Q: The target is a fibronectin domain containing protein from the diatom Nitzschia inconspicua, possibly just one domain of it, and the binder is a nanobody.

Target: MNVMSKNARTFKQDIGRWDVSNVEFIKGMFFYALEFNQNVGSWNVSNVRDMNEMFYGARQFNQDIGSWDVSNVETMYCMFHRVVEFNQGIGQWNISNVRDTNDMFGLAWAFNHSLRSWDISLVLDKRDMLPEDFPEIFHPLNL

Starting nanobody: QVQLQESGGGLVQAGGSLRLSCAASGNTDELAFMGWYRQAPGKEREFVAAIVGDRFTFYADSVKGRFTISRDNAKNTVYLQMNSLKPEDTAVYYCASHFGLYWGQGTQVTVSS

Predicted complex (target, then binder):
Amino acid sequence: MNVMSKNARTFKQDIGRWDVSNVEFIKGMFFYALEFNQNVGSWNVSNVRDMNEMFYGARQFNQDIGSWDVSNVETMYCMFHRVVEFNQGIGQWNISNVRDTNDMFGLAWAFNHSLRSWDISLVLDKRDMLPEDFPEIFHPLNL
Amino acid sequence: QVQLQESGGGLVQAGGSLRLSCAASGNTDELAFMGWYRQAPGKEREFVAAIVGDRFTFYADSVKGRFTISRDNAKNTVYLQMNSLKPEDTAVYYCASHFGLYWGQGTQVTVSS
Repeated sequence: MNVMSKNARTFKQDIGRWDVSNVEFIKGMFFYALEFNQNVGSWNVSNVRDMNEMFYGARQFNQDIGSWDVSNVETMYCMFHRVVEFNQGIGQWNISNVRDTNDMFGLAWAFNHSLRSWDISLVLDKRDMLPEDFPEIFHPLNL
Repeated sequence: QVQLQESGGGLVQAGGSLRLSCAASGNTDELAFMGWYRQAPGKEREFVAAIVGDRFTFYADSVKGRFTISRDNAKNTVYLQMNSLKPEDTAVYYCASHFGLYWGQGTQVTVSS
């Protein structure tokens, strides 16, 4: 597949220094970025409202984003779907404005951190949110 | 699927200018990231410029101040204005979306000394 080989081999710019502080919509930014694994943990994402599919299919992504201020995000549909290597602690995220977590960790086979502190009481769509066989002690207190 | 088609490449003297265009078609809803990359002979493809959302732009250090990325969302087209061109800018320039999931076929830029 020509597209996949080109994607995988050429992106070397260090984007951790990018100023994204005024970005509101980041939907699909790393969609199927198959080899993307750069440290974006220092990004100021506090104005982002839409993270749908942000890492969808970014199979190798496994950088610490636990310090992100996601308190203004309204939707995380499929945010980590097929992110097979992702295993970073995000249990401290404030997701109280999120309304959609459908399929958020679908096929995210490595993810094994607690979401117990997440308040998902206002999430309207959370079908298939968690990985298969995700330990119950890690589930958001719940619902 | 997204299809990307570049145009505007060519031969130019050092110090000159070119404007590249990249038209996107297919499923173009919510194109957050659009970018330009280039590949010189014998080298790896490298990032040149990106636009995120409607106005946030990022540049490789080697082109800052000389290149400007912009977009026209009504036309699903991204542009790269390249000024003060140097022989080192000689490359095939590729348009990409989704951080390189979709690529155009490339357009050659040759800068003569």

What is the site like?

A: It lies between target residues F11 and L34, almost entirely in loops, and mixes aromatic and aliphatic side chains with some polar and charged ones. All structures and binding effects here come from computation, not measurement. Residues are numbered sequentially along each chain, not by an antibody scheme.

Q: With the starting nanobody as the baseline, how would you characterise the outcome of F58→W, in CDR2?

A: Predicted binding is about unchanged. Neither design settles into a reliable position on the target, so there are no contacts by which to judge the larger ring. The baseline keeps F58.

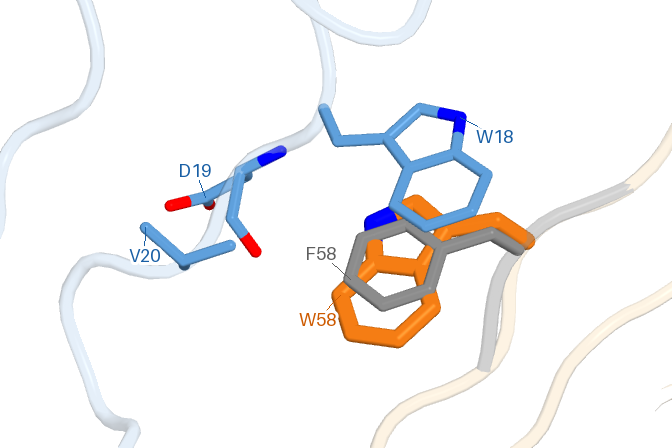
Binder substitution F58→W beside target W18, D19 and V20, with the old side chain gray, the new one orange and target residues blue. The close-ups each come from a single predicted structure, whose polar contacts are dashed; the text counts only contacts that most of the models share.

Q: Is F58→M bad news for binding?

A: No, it is predicted to be neither good nor bad. With flexible methionine in place of the ring, the binder's placement remains uncertain, so this says little about what the position needs in a formed interface.

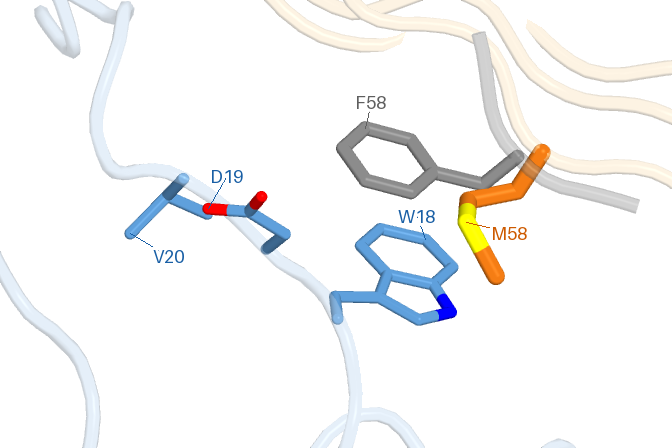
Binder substitution F58→M beside target W18, D19 and V20.

Q: Should I expect F33→R, in CDR1, to boost binding?

A: No, expect a decline. A hydrophobic ring gives way to a long, positively charged side chain, but neither version has a dependable pose, so contacts cannot explain the loss. The starting design remains the baseline.

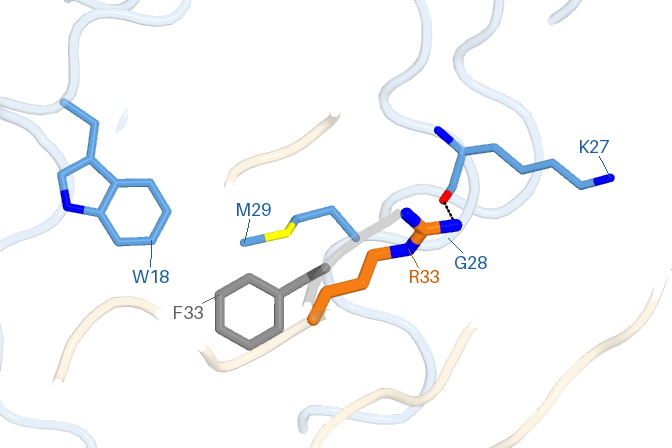
Binder substitution F33→R near target W18, K27, G28 and M29.

Q: If the CDR2 mutant V52→F were built, would it beat the baseline at binding the target?

A: Most likely, yes, according to the prediction. The binder now takes up a defined position, with F52 against target V23, F25, I26 and M29. A large nonpolar ring plausibly suits that hydrophobic patch, though the contacts alone do not prove that packing causes the gain. This mutant becomes the baseline.

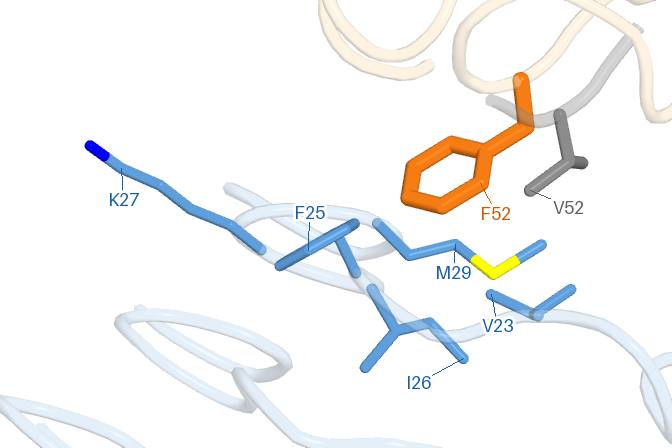
Binder substitution V52→F among target V23, F25, I26 and M29.

Q: What is the binding outcome of F99→Y, in CDR3?

A: Binding is modelled as about the same. Binder F99 rests on target F30, while tyrosine also reaches target F11, A33 and F36 and forms a hydrogen bond with Q38. However, the salt bridge between binder E44 and target K12 disappears. The gains and the loss may cancel, and F99 stays.

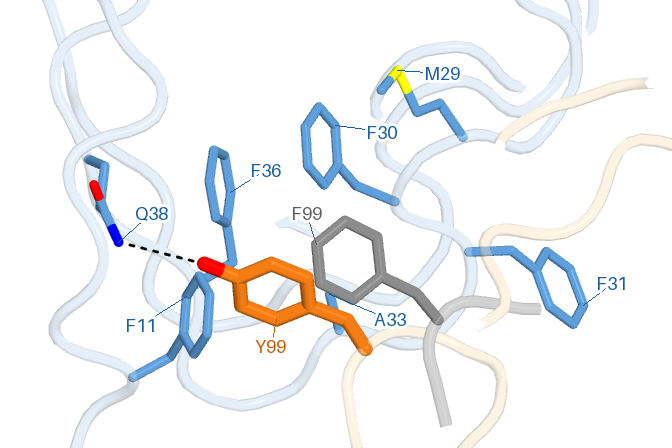
Binder substitution F99→Y with target F11, F30, A33, F36 and Q38.

Q: Would F58→R be bad news for the binder?

A: Yes, very bad news for predicted binding. In this baseline, binder F58 lies against target W18, and with arginine the complex is no longer well defined. The likely cost is putting a charge that prefers water where a nonpolar ring covers the tryptophan.

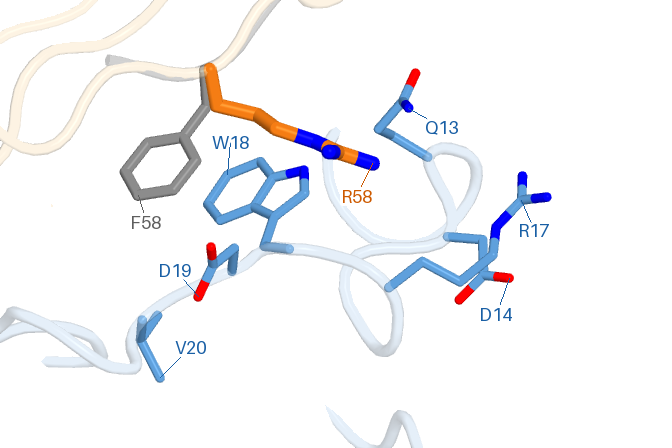
Binder substitution F58→R, laid onto the baseline's pose, near target Q13, D14, R17, W18, D19 and V20.

Q: Is F99→Q likely to boost binding?

A: No, a decline is expected. Binder F99 contacts target F30, whereas the glutamine mutant cannot be placed with confidence. Since tyrosine is tolerated here and polar glutamine is not, the aromatic ring seems to be what matters.

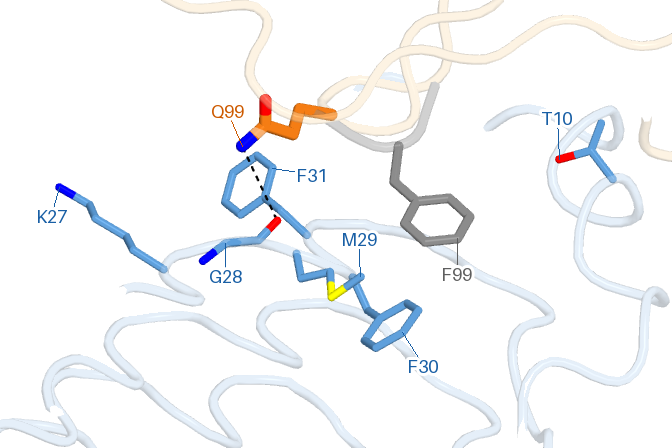
Binder substitution F99→Q near target M29, F30 and F31.

Q: Assuming F52→R were built, would it outdo the baseline?

A: Probably not; it is predicted to fall far short. The ring's contacts with target V23, F25, I26 and M29 give way to an uncertain pose. That greasy patch presumably offers little to compensate for stripping water from a charged group.

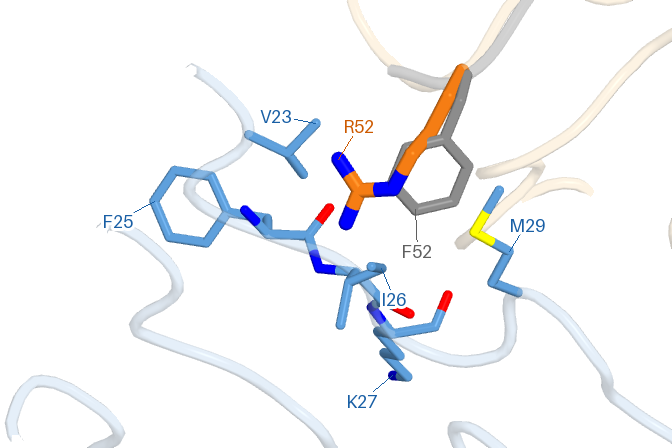
Binder substitution F52→R, laid onto the baseline's pose, among target V23, F25, I26 and M29.

Q: Characterise the outcome of the double mutant F52→R/F58→W.

A: Predicted binding is severely impaired. The baseline has F52 on the target's patch around I26 and F58 on target W18, but the mutant has no trustworthy arrangement. F52→R alone already does great damage, so this shows only that tryptophan at binder position 58 fails to rescue it.

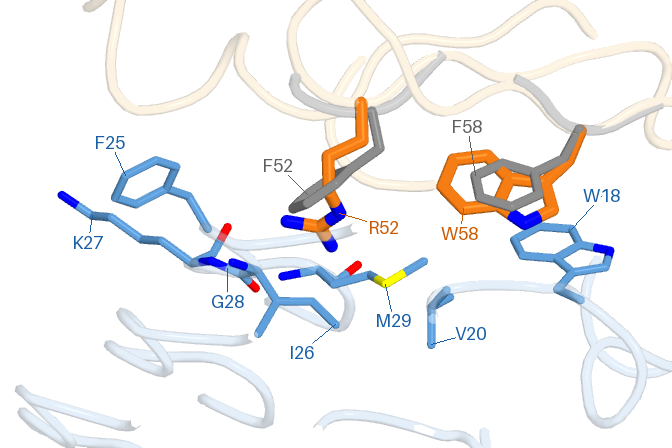
Binder substitutions F52→R/F58→W, laid onto the baseline's pose, with target W18, V20, F25, I26 and M29.

Q: Is F52→G bad news for binding?

A: No, the prediction is neither good nor bad. Glycine makes no lasting contact with the patch the ring occupies, but the pose shifts. Binder D54 now meets target F25 and hydrogen-bonds to the backbone of target E24, and binder F99 reaches target W18. These contacts may make up for the missing ring. As glycine roughly matches phenylalanine, which beats valine, size alone cannot explain this position. The baseline keeps F52.

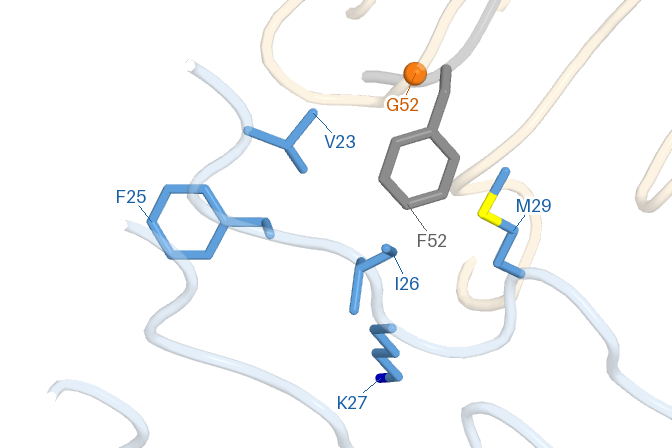
Binder substitution F52→G beside target V23, F25, I26 and M29.

Q: Should I expect a boost from A32→F, in CDR1?

A: Yes, a boost is predicted. Binder A32 only grazes target K27, whereas phenylalanine lies across target K27, G28 and F31. Binder F99 also picks up target F36. Glycine leaves its backbone exposed and lysine has a long nonpolar stem, so together with an aromatic neighbour they probably make a good seat for a flat ring. F32 joins F52 in the baseline.

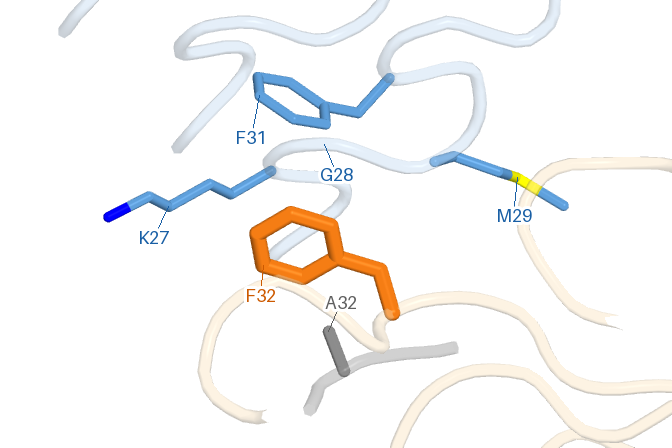
Binder substitution A32→F with target K27, G28 and F31.

Q: Would an F32→L mutant bind better than this baseline?

A: Probably not; it falls short in the prediction. Leucine just brushes target K27 and gives up the ring's contacts with G28 and F31. Binder H98 also loses target Y32, and binder F99 loses target F36. Hydrophobicity alone appears insufficient without the ring's reach and flat face.

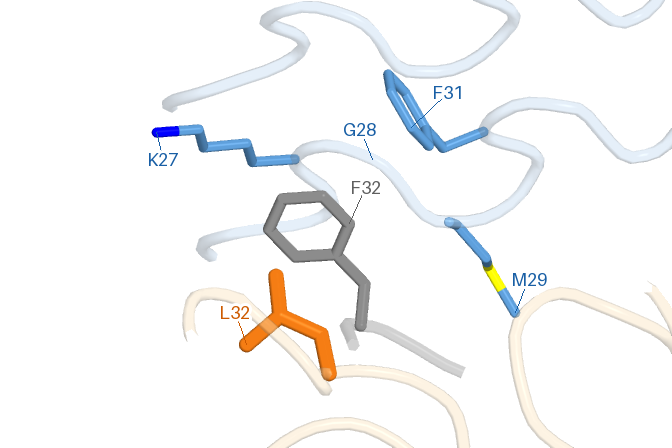
Binder substitution F32→L with target K27, G28 and F31.

Q: How does binding fare with F58→L?

A: It is greatly impaired in the model. Binder F58 sits against target W18, and with leucine no convincing pose emerges. Both leucine and arginine fail once an interface has formed, which suggests that this contact depends on one aromatic ring meeting another.

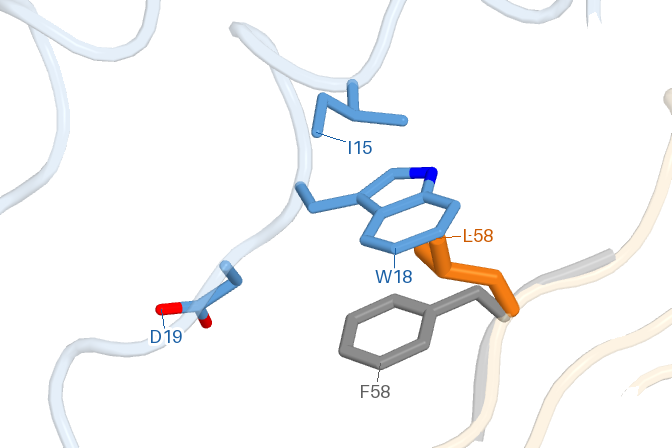
Binder substitution F58→L, laid onto the baseline's pose, near target I15, W18 and D19.

Q: Does A50→W, in CDR2, spell bad news?

A: Yes, predicted binding is far worse. Binder A50 makes only glancing contact with target W18, and the tryptophan mutant has no settled position. A light contact need not mean spare room: the bulky double ring probably crowds the space that target W18 occupies.

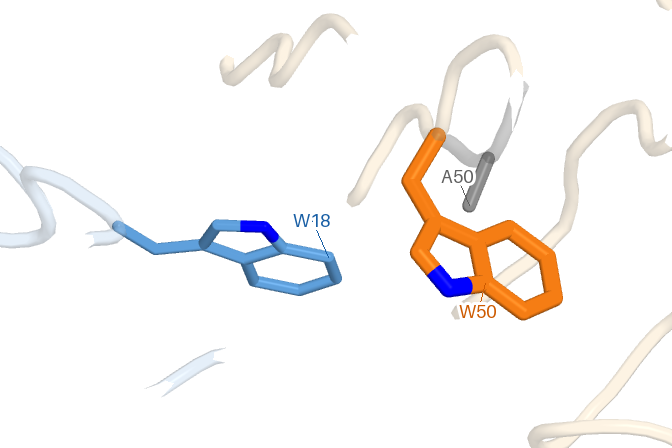
Binder substitution A50→W beside target W18.

Q: Should I expect F56→I/H98→N, in CDR2 and CDR3, to boost binding?

A: Yes, the modelling makes a boost likely. Binder F56 touches target N22 and V23, while isoleucine keeps only V23. Binder H98 leans on target F31 and Y32, while asparagine instead hydrogen-bonds to the backbone of F31, a job that suits its short amide. Elsewhere, binder F58 gains target V20 and M29, although binder E30 comes near the like charge of target E53.

The hydrogen bond and broader packing may outweigh that repulsion, but neither substitution appears alone, so neither can take the credit. Both enter the baseline.

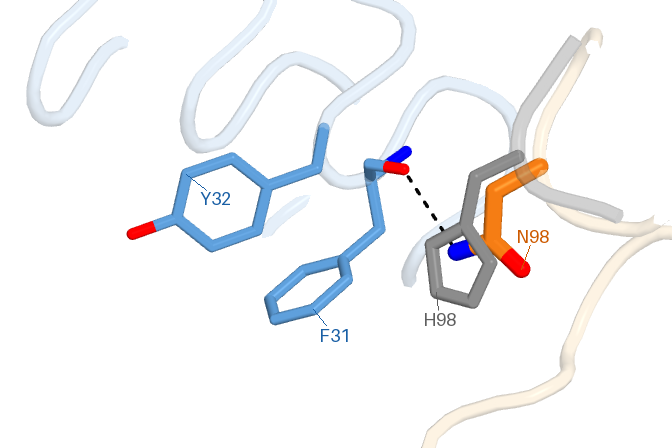
Binder substitution H98→N with target F31 and Y32.

Q: Assuming the CDR3 mutant G100→L were built, would it beat the baseline?

A: Probably not; its computed binding falls far short. Binder G100 has no consistent target contact, and leucine reaches target R9, T10 and F11. Binder F58 loses target M29, while binder E30 moves away from target E53. These changes do not readily explain so large a drop. The loop may need a backbone shape that glycine adopts more easily, and G100 stays.

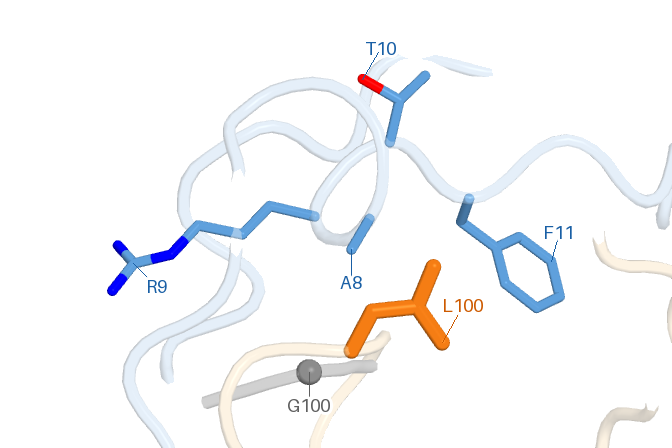
Binder substitution G100→L near target R9, T10 and F11.

Q: How would you characterise the outcome of F33→I?

A: Predicted binding improves. Binder F33 contacts target W18 and M29, and isoleucine retains only W18. Meanwhile binder F99 gains target W18, and binder E30 no longer sits close to target E53. A smaller side chain that stays nonpolar, unlike the earlier arginine, may let its neighbours settle around the tryptophan. I33 is carried forward.

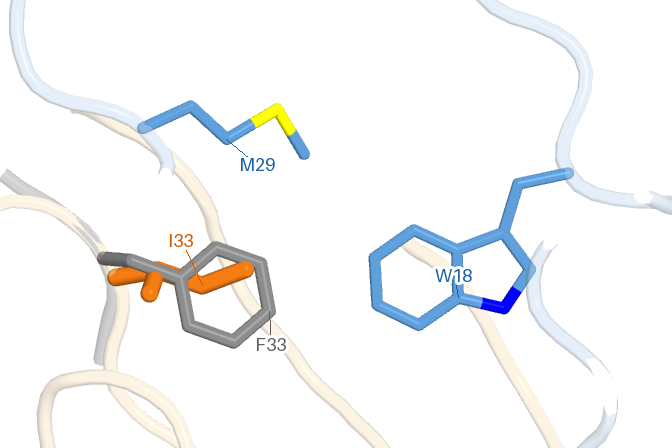
Binder substitution F33→I with target W18 and M29.

Q: Which design comes out best overall?

A: The one carrying A32→F/F33→I/V52→F/F56→I/H98→N. It is predicted to bind far better than the starting nanobody, and its interface is modelled with confidence.

Final nanobody: QVQLQESGGGLVQAGGSLRLSCAASGNTDELFIMGWYRQAPGKEREFVAAIFGDRITFYADSVKGRFTISRDNAKNTVYLQMNSLKPEDTAVYYCASNFGLYWGQGTQVTVSS

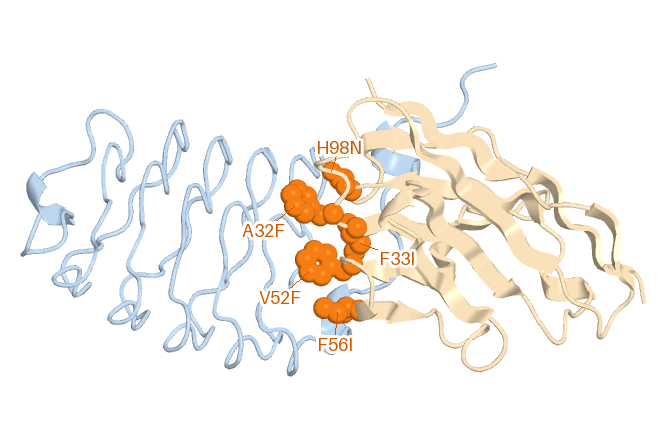
The whole final complex, with the target pale blue, the binder pale orange and the side chains that differ from the start as orange spheres.

Q: What does this target want from a binder?

A: The predictions favour a largely nonpolar surface around target W18, which binder I33, F47, A50, F58 and F99 all touch. Aromatic rings do best at binder positions 58 and 99, with phenylalanine at the first and phenylalanine or tyrosine at the second. Beside them, compact side chains are preferred: isoleucine at 33 and alanine at 50.

Further out, the predictions favour a ring at binder position 32 to cover target K27, G28 and F31. Binder F52 covers target I26 and M29, though glycine does about as well in an earlier baseline with a shifted pose. Binder I56 and N98 are favoured as a pair, meeting target V23 and the backbone of target F31. The framework takes part too, with binder Y37 and F47 on target F11 and binder E44 in a salt bridge with target K12, although no mutant probes those positions.

The predictions argue against arginine at binder positions 33, 52 and 58, leucine in place of the rings at 32 and 58, glutamine at 99, and added bulk at 50 or 100. They favour a side chain that fits with its neighbours over one that merely touches more of the target.